# Reshaping a nanobody interface with a minor tail protein

The target was a minor tail protein, or possibly one domain of it. The nanobody's site lay mainly across β-strands, with a short helical stretch alongside.

Target sequence: MAEGWTKDPGAKLDYHFDWIRWLEAGESITTSTFEVTAGLTVENTENVATNTTVWLSGGQRGQAYTITNRVVTSAGRIDERSAILRVRDR

Starting nanobody: QVQLQESGGGLVQAGGSLRLSCAASERLDSIASVGWFRQAPGREREFLAQIFWYSGNAYYAESVKDRTTISRDNAKNTVYLEMNNLNADDTGIYFCAASGNFGSSNPELYDYWGQGTQVTVSS

Predicted complex (target, then binder):
């Protein structure tokens, strides 16, 4: 990451996960939930076909946050993926 | 590591269209998404659109979604941005960027950046 996370006051930002490489052909996502490290707020969530979305607000410069997406698929599989978001100074 | 090169910038008449290309040098199999951003002098980078490399799913900034299309050609390792009905406010440097993990409107989450291509809209 070149610079740390910056957001406008009052704005929420969208983050999208593409699950297609983790799913079988023809498999889709039926439910999606997100857990985030304290300091971030989950404002909204959405899943469409093989993609999931979370809208996040909050976070402080110089902090790192773990975002965990847990899904249930059309085949009844349960899986999760995590990513680390780093908010850098400057 | 991925190197990105934008092309297709230049002078465009108001009411016209732009079509930009973002060619990747290699290793697109490690990329989750490619986004397009722009920056006018003295302003922050503005998100325009993002596409997921493998699924082809796209996301657009609300301010431009009615006149903007992002697409990709896997065989050419290239992502395209088309924008219609240009006006003077569309003048700026256009950047493509790539992320190994997310698609996002947040420019700071993109790991690799092109050098940018200038688009100037004349009246």
């Amino acid at each position: 990451m070149a610079e740390g996370w910056t957001k406008d006051p009052g704005a929420k930002l969208d983050y999208h996960f593409d699950w297609i490489r983790w799913l079988e052909a023809g498999e889709s996502i039926t439910t999606s939930t997100f857990e985030v490290t304290a300091g971030l707020t989950v404002e909204n969530t959405e899943n469409v076909a093989t993609n999931t979305t979370v809208w996040l607000s909050g976070g402080q410069r110089g902090q790192a946050y773990t975002i965990t997406n847990r899904v249930v698929t059309s085949a009844g599989r349960i899986d999760e993926r995590s990513a680390i978001l780093r908010v850098r100074d400057r | 590591q991925v190197q990105l090169q934008e092309s297709g910038g230049g002078l465009v008449q108001a009411g016209g269209s732009l079509r930009l290309s973002c060619a990747a040098s290699e290793r697109l199999d490690s990329i989750a998404s490619v986004g397009w951003f722009r920056q006018a002098p003295g302003r922050e980078r503005e998100f325009l659109a993002q596409i997921f490399w493998y699924s082809g799913n796209a996301y657009y900034a609300e301010s431009v979604k009615d006149r903007t299309t992002i697409s990709r050609d896997n065989a050419k390792n290239t992502v395209y941005l088309e924008m219609n009905n240009l006006n003077a406010d569309d003048t700026g440097i256009y950047f493509c960027a790539a992320s190994g993990n997310f698609g996002s409107s947040n420019p700071e989450l993109y790991d690799y950046w092109g050098q940018g291509t200038q688009v100037t809209v004349s009246s």

Nothing was measured: all structures and effects on binding were computed, and are at best reasonable guesses. Numbering runs sequentially along each chain, without an antibody scheme. Every substitution was made in the nanobody, on the current lead, which at first was the starting design.

## 1. Positions 29 and 105

The first mutant had asparagine in place of Asp29, whose backbone hydrogen-bonded to target Arg21, and leucine in place of Ser105, which bonded to target Asp14. It ranked far worse and could not be placed reliably on the target. Leucine may have put a greasy group where a carboxylate needed a hydrogen-bond donor.

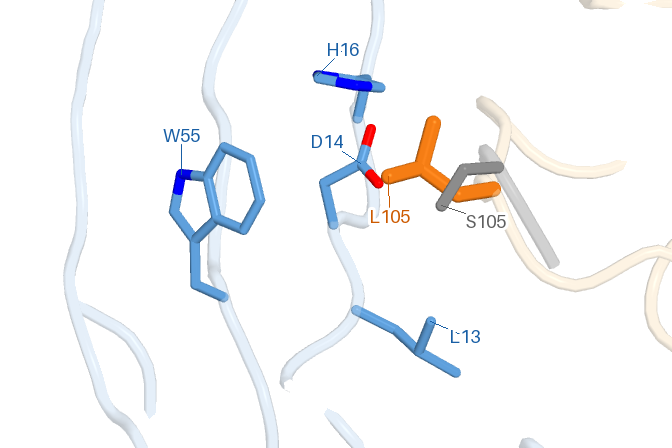
Leucine (new, orange) in place of Ser105 (old, gray), overlaid on the earlier pose near target Asp14 (blue). Each close-up shows one of several predicted models, with close polar atoms joined by dashes; the text goes by what most predictions agree on, which may be fewer bonds.

## 2. Positions 55, 101 and 106

Threonine went in place of Ser55, lysine in place of Asn101 and aspartate in place of Asn106. Ser55 had touched target Asp18 and Ile20, Asn101 had grazed target Arg81, and Asn106 had met target Leu13 and Tyr15. Predicted affinity was much lower. With no trustworthy pose, the cause remained open.

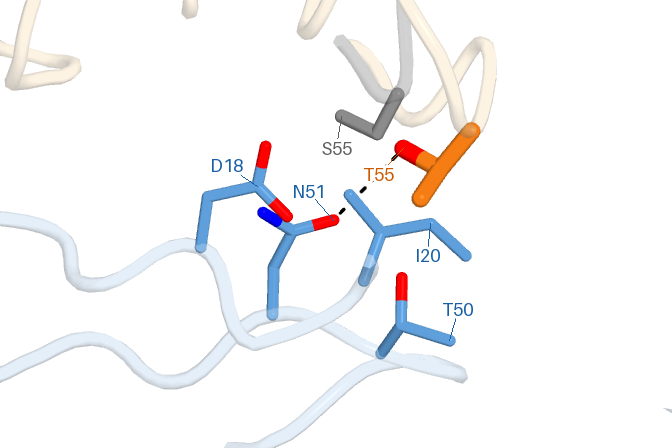
Threonine in place of Ser55, near target Asp18 and Ile20.

## 3. Positions 54, 55 and 111

This mutant carried tryptophan in place of Tyr54, which lay against target Arg21, methionine in place of Ser55, and asparagine in place of Asp111, which had no steady partner. It came out far behind in the prediction, its placement uncertain. Losing the serine's hydrogen bond to target Asp18 was one plausible cause.

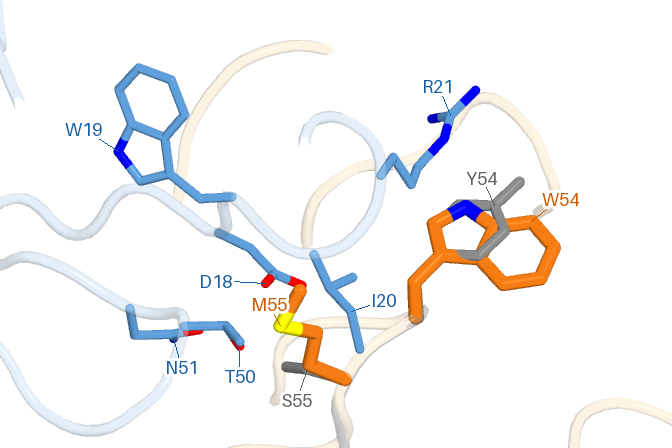
Methionine in place of Ser55 and tryptophan in place of Tyr54, overlaid near target Asp18 and Arg21.

## 4. Positions 59, 102 and 106

Next came glutamine in place of Tyr59, leucine in place of Phe102 and tyrosine in place of Asn106. On the target, Tyr59 had touched His16, Phe102 had covered Phe17 and Ala83, and Asn106 had rested on Leu13 while hydrogen-bonding to Tyr15. The mutant ranked better and became the current lead.

Gln59 stayed against target His16, and Leu102 added target Tyr15 to the earlier contacts. Tyr106 gave up the hydrogen bond but spanned target Trp5 and Leu13, while the binder's Glu108 stopped packing against target Thr6. Broader hydrophobic contact from CDR3 may have helped, though no substitution was isolated.

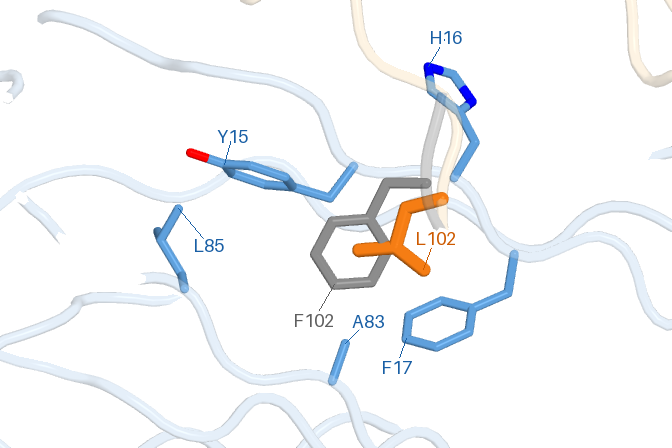
Leucine in place of Phe102, near target Tyr15, Phe17 and Ala83.

## 5. Positions 55 and 59

Methionine in place of Ser55, the partner of target Asp18, was paired with alanine in place of Gln59, which touched target His16. The pair ranked much worse and gave no dependable pose. Methionine lacks the hydroxyl, and alanine was probably too short to cover the histidine.

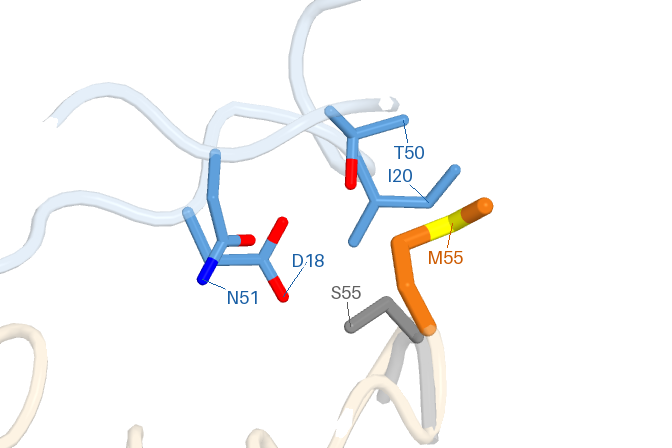
Methionine in place of Ser55, overlaid near target Asp18 and Ile20.

## 6. Positions 52 and 104

Valine went in place of Phe52, which contacted target His16, Phe17, Asp18 and Asn51, and aspartate in place of Ser104, which bonded to the backbone of target Asp14. Predicted affinity was far lower, and the complex was poorly defined. Valine probably covered too little, and the new charge may have repelled Asp14.

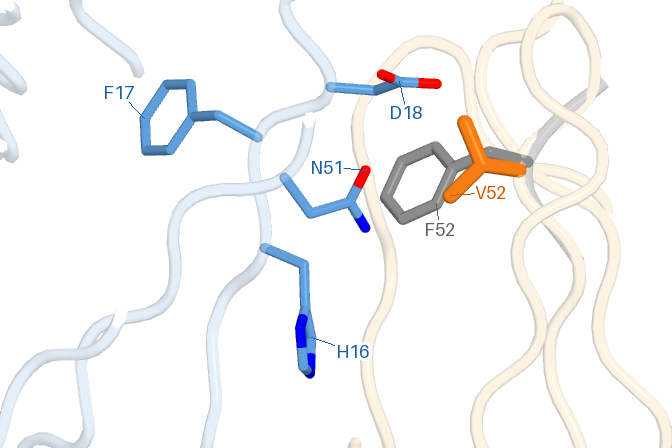
Valine in place of Phe52, overlaid near target His16, Phe17 and Asp18.

## 7. Positions 59, 102 and 109

Tyrosine in place of Gln59 and phenylalanine in place of Leu102 restored two starting residues, alongside alanine in place of Leu109. The glutamine had touched target His16, and both leucines target Tyr15. This mutant came out ahead in the prediction and was carried forward.

Tyr59 kept the histidine contact and hydrogen-bonded to target Asn51, Phe102 extended to target Leu85, and Ala109 still met target Tyr15. The binder's Ser55 gained a backbone hydrogen bond to target Asp18. Perhaps the smaller residue at 109 let the rings settle more closely.

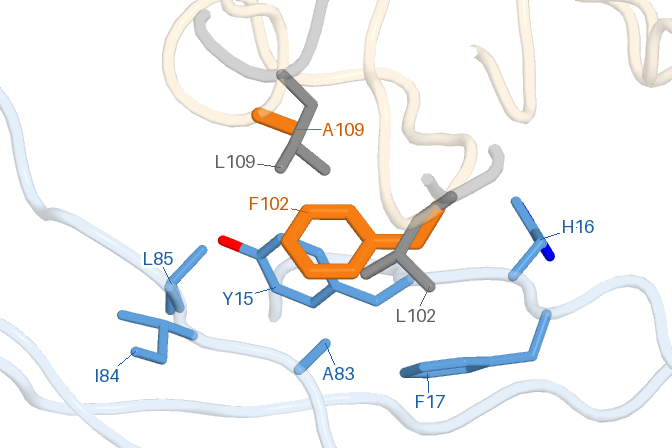
Phenylalanine in place of Leu102 and alanine in place of Leu109, near target Tyr15, Phe17 and Leu85.

## 8. Positions 29, 59 and 110

The substitutions were glutamate in place of Asp29, phenylalanine in place of Tyr59 and glutamate in place of Tyr110. Tyr59 had bonded to target Asn51, whereas the other two only brushed target Arg21 and Arg88, respectively. The ranking was far worse, with no reliable pose. Removing the Tyr59 hydroxyl may have contributed, although glutamine had served without that bond.

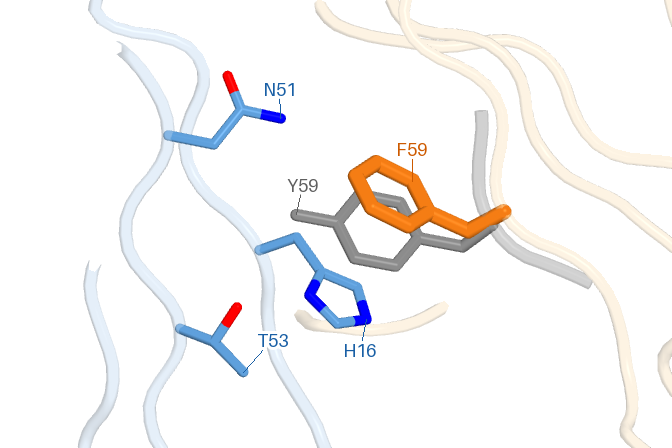
Phenylalanine in place of Tyr59, overlaid near target His16 and Asn51.

## 9. Positions 29, 52 and 105

Asparagine in place of Asp29 accompanied methionine in place of Phe52, over target His16 to Asp18, and arginine in place of Ser105, doubly bonded to target Asp14. The mutant fell far behind in the prediction and found no convincing position. Arginine's charge complemented the aspartate, but its length may not have fitted.

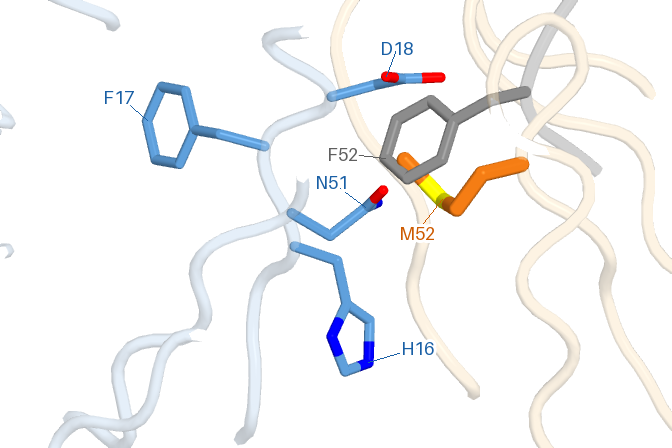
Methionine in place of Phe52, near target His16, Phe17 and Asn51.

## 10. Positions 52 and 111

Threonine was put in place of both Phe52, which covered target His16 to Asp18 and Asn51, and Asp111, which made no lasting contact. Predicted affinity was much lower.

Thr52 still touched target Asp18 and, like the binder's Ser55, gained a hydrogen bond to target Asn51, but it no longer reached target His16 or Phe17. The binder's Ser105 lost its backbone bond to target Asp14. Since Thr111 also stayed clear of the target, the missing ring was the likelier cause, with new hydrogen bonds apparently a poor exchange for its packing.

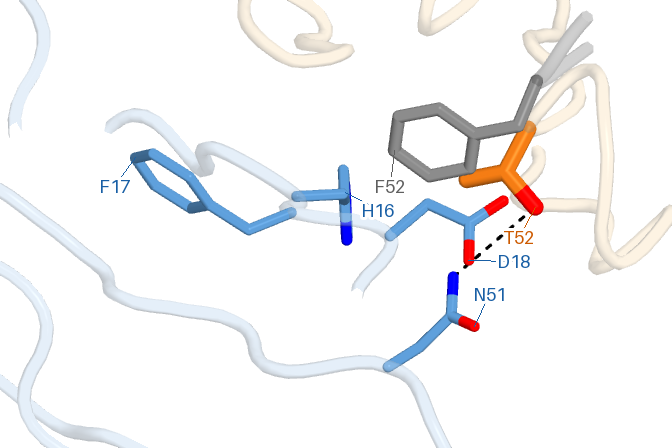
Threonine in place of Phe52, near target His16, Phe17, Asp18 and Asn51.

## 11. Positions 55, 105 and 110

Lysines went in place of Ser55 and Ser105, the partners of target Asp18 and Asp14, with proline in place of Tyr110, near target Arg88. The mutant ranked far worse, its pose unresolved. The lysines were perhaps too long despite their favorable charge, and proline may have distorted CDR3.

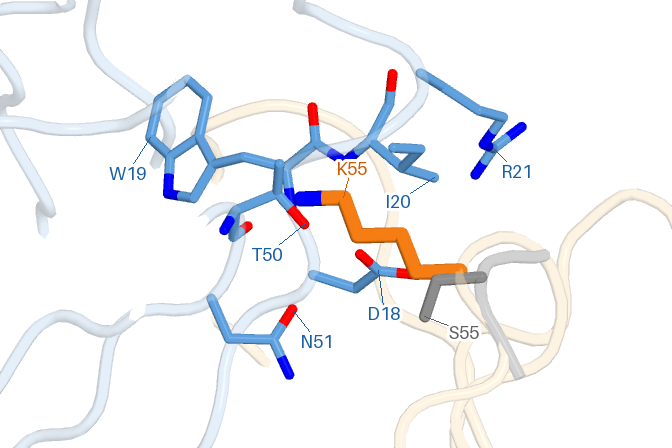
Lysine in place of Ser55, overlaid near target Asp18 and Ile20.

## 12. Positions 52, 54 and 102

This mutant had leucine in place of Phe52 and isoleucine in place of both Tyr54 and Phe102. The phenylalanines had shared target Phe17, and the tyrosine had touched target Arg21. It came out far behind, without a credible predicted complex. Losing both rings around Phe17 plausibly left too little packing.

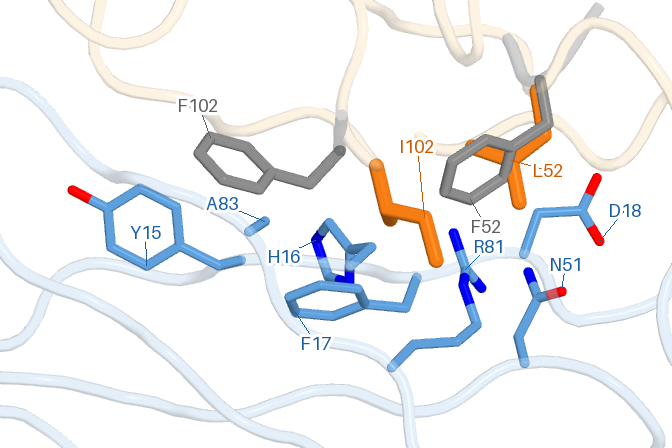
Isoleucine in place of Phe102 and leucine in place of Phe52, overlaid near target Tyr15 and Phe17.

## 13. Positions 52 and 101

Arginine was tried in place of Phe52, beside target His16 and Phe17, with tryptophan in place of Asn101, which rested on target Ala83. Much lower predicted affinity followed, with no clear pose. Burying a charge or crowding CDR3 could each have been responsible.

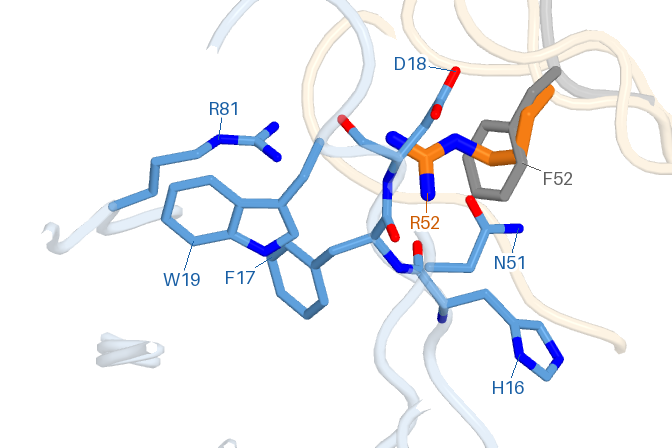
Arginine in place of Phe52, overlaid near target His16, Phe17 and Asp18.

## 14. Positions 54, 105 and 106

Phenylalanine in place of Tyr54, threonine in place of Ser105 and aspartate in place of Tyr106 altered the partners of target Arg21, Asp14 and Leu13, respectively. The combination ranked far worse. No dependable contacts were available to explain it, though threonine's extra methyl may have crowded a close hydrogen bond.

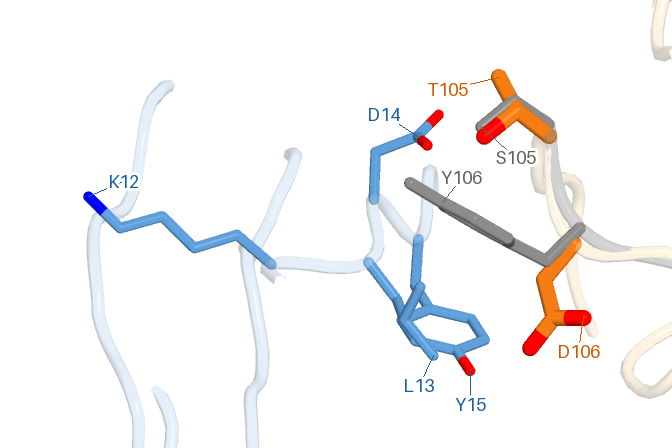
Aspartate in place of Tyr106 and threonine in place of Ser105, overlaid near target Leu13 and Asp14.

## 15. Positions 102, 103 and 109

Here isoleucine stood in place of Phe102, glutamine in place of Gly103 and methionine in place of Ala109. The glycine had paired backbone to backbone with target His16, and the other two had touched target Tyr15. Predicted affinity was far lower and the placement doubtful. A side chain at 103 may have obstructed that strand-like pairing.

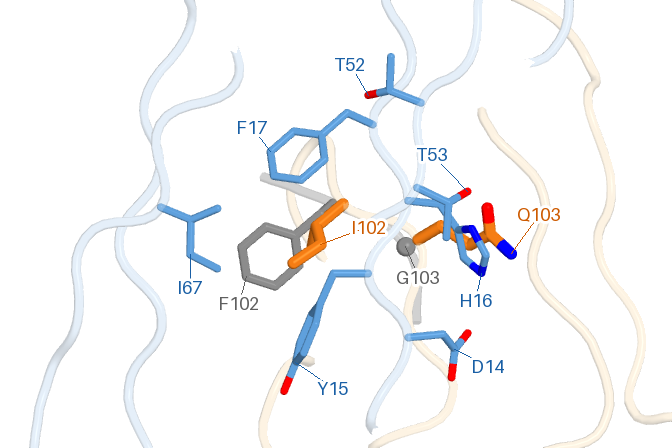
Isoleucine in place of Phe102 and glutamine in place of Gly103, overlaid near target Tyr15 and His16.

## 16. Positions 54, 55 and 59

CDR2 received isoleucine in place of Tyr54, tyrosine in place of Ser55 and arginine in place of Tyr59, whose target partners included Arg21, Asp18 and His16, respectively. The prediction put this mutant far behind, with no settled pose. Bulk at 55 was one possible culprit.

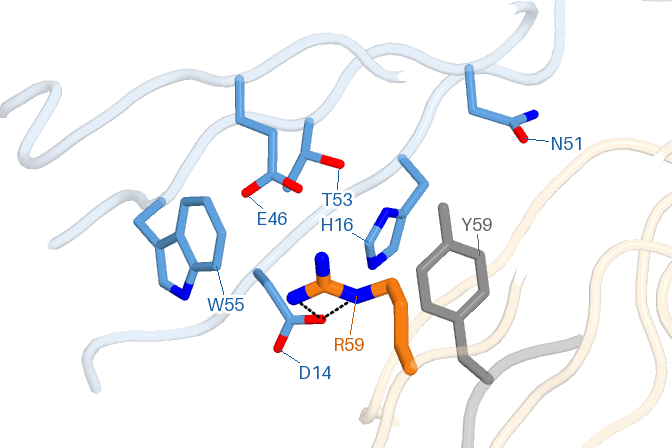
Arginine in place of Tyr59, near target His16 and Asn51.

## 17. Positions 54 and 106

Aspartate went in place of both Tyr54, which leaned on target Arg21, and Tyr106, which lay against target Leu13. Predicted affinity was higher, and the mutant became the current lead.

Asp54 formed a salt bridge with target Arg21. Asp106 touched target Leu13 and Tyr15 and hydrogen-bonded to the latter. Elsewhere, the binder's Asp29 regained its backbone bond to target Arg21, its Phe102 reached target Ile67, and its Glu108 bonded to the backbone of target Arg88, although its Ser105 lost a backbone bond to target Asp14. Charge pairing was a plausible reason for the gain, but the two substitutions were not separated. Asp106 had also appeared in mutant 14, so the accompanying changes evidently mattered.

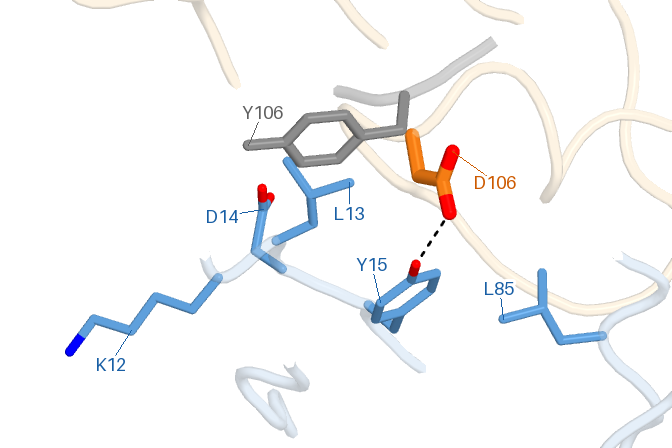
Aspartate in place of Tyr106, near target Leu13 and Tyr15.

## The resulting design

Mutant 17 was the best overall and ranked far better than the start, with moderate confidence in its predicted interface. It retained aspartate in place of Tyr54, aspartate in place of Asn106 and alanine in place of Leu109.

Final nanobody: QVQLQESGGGLVQAGGSLRLSCAASERLDSIASVGWFRQAPGREREFLAQIFWDSGNAYYAESVKDRTTISRDNAKNTVYLEMNNLNADDTGIYFCAASGNFGSSDPEAYDYWGQGTQVTVSS

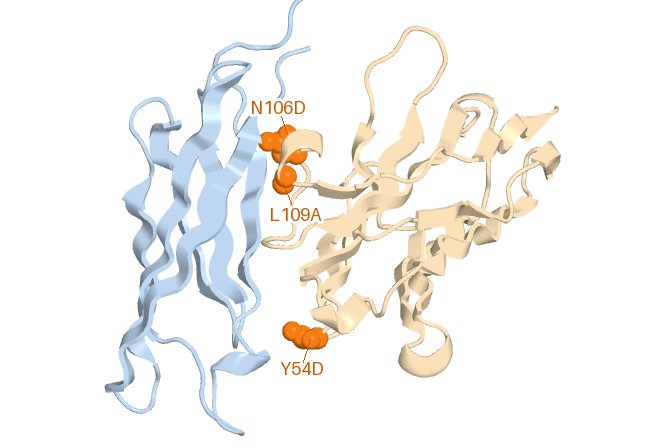
The final complex, with the target pale blue, the binder pale orange and side chains differing from the start as orange spheres.

## What the target wanted

The predictions favored an aromatic center, with the binder's Phe52 and Phe102 sharing target Phe17 and its Tyr59 against target His16. Around this they favored small binder residues making close hydrogen bonds: Gly103 and Ser104 to the target backbone, and Ser55 and Ser105 to target Asp18 and Asp14. At the edges, the preferred combination had aspartate at 54 facing target Arg21, with aspartate at 106 and alanine at 109 against target Tyr15.

The main things to avoid were removing the ring at 52 and enlarging the serines at 55 or 105, even with a complementary charge. Every such mutant had much lower predicted affinity, although each also carried other substitutions.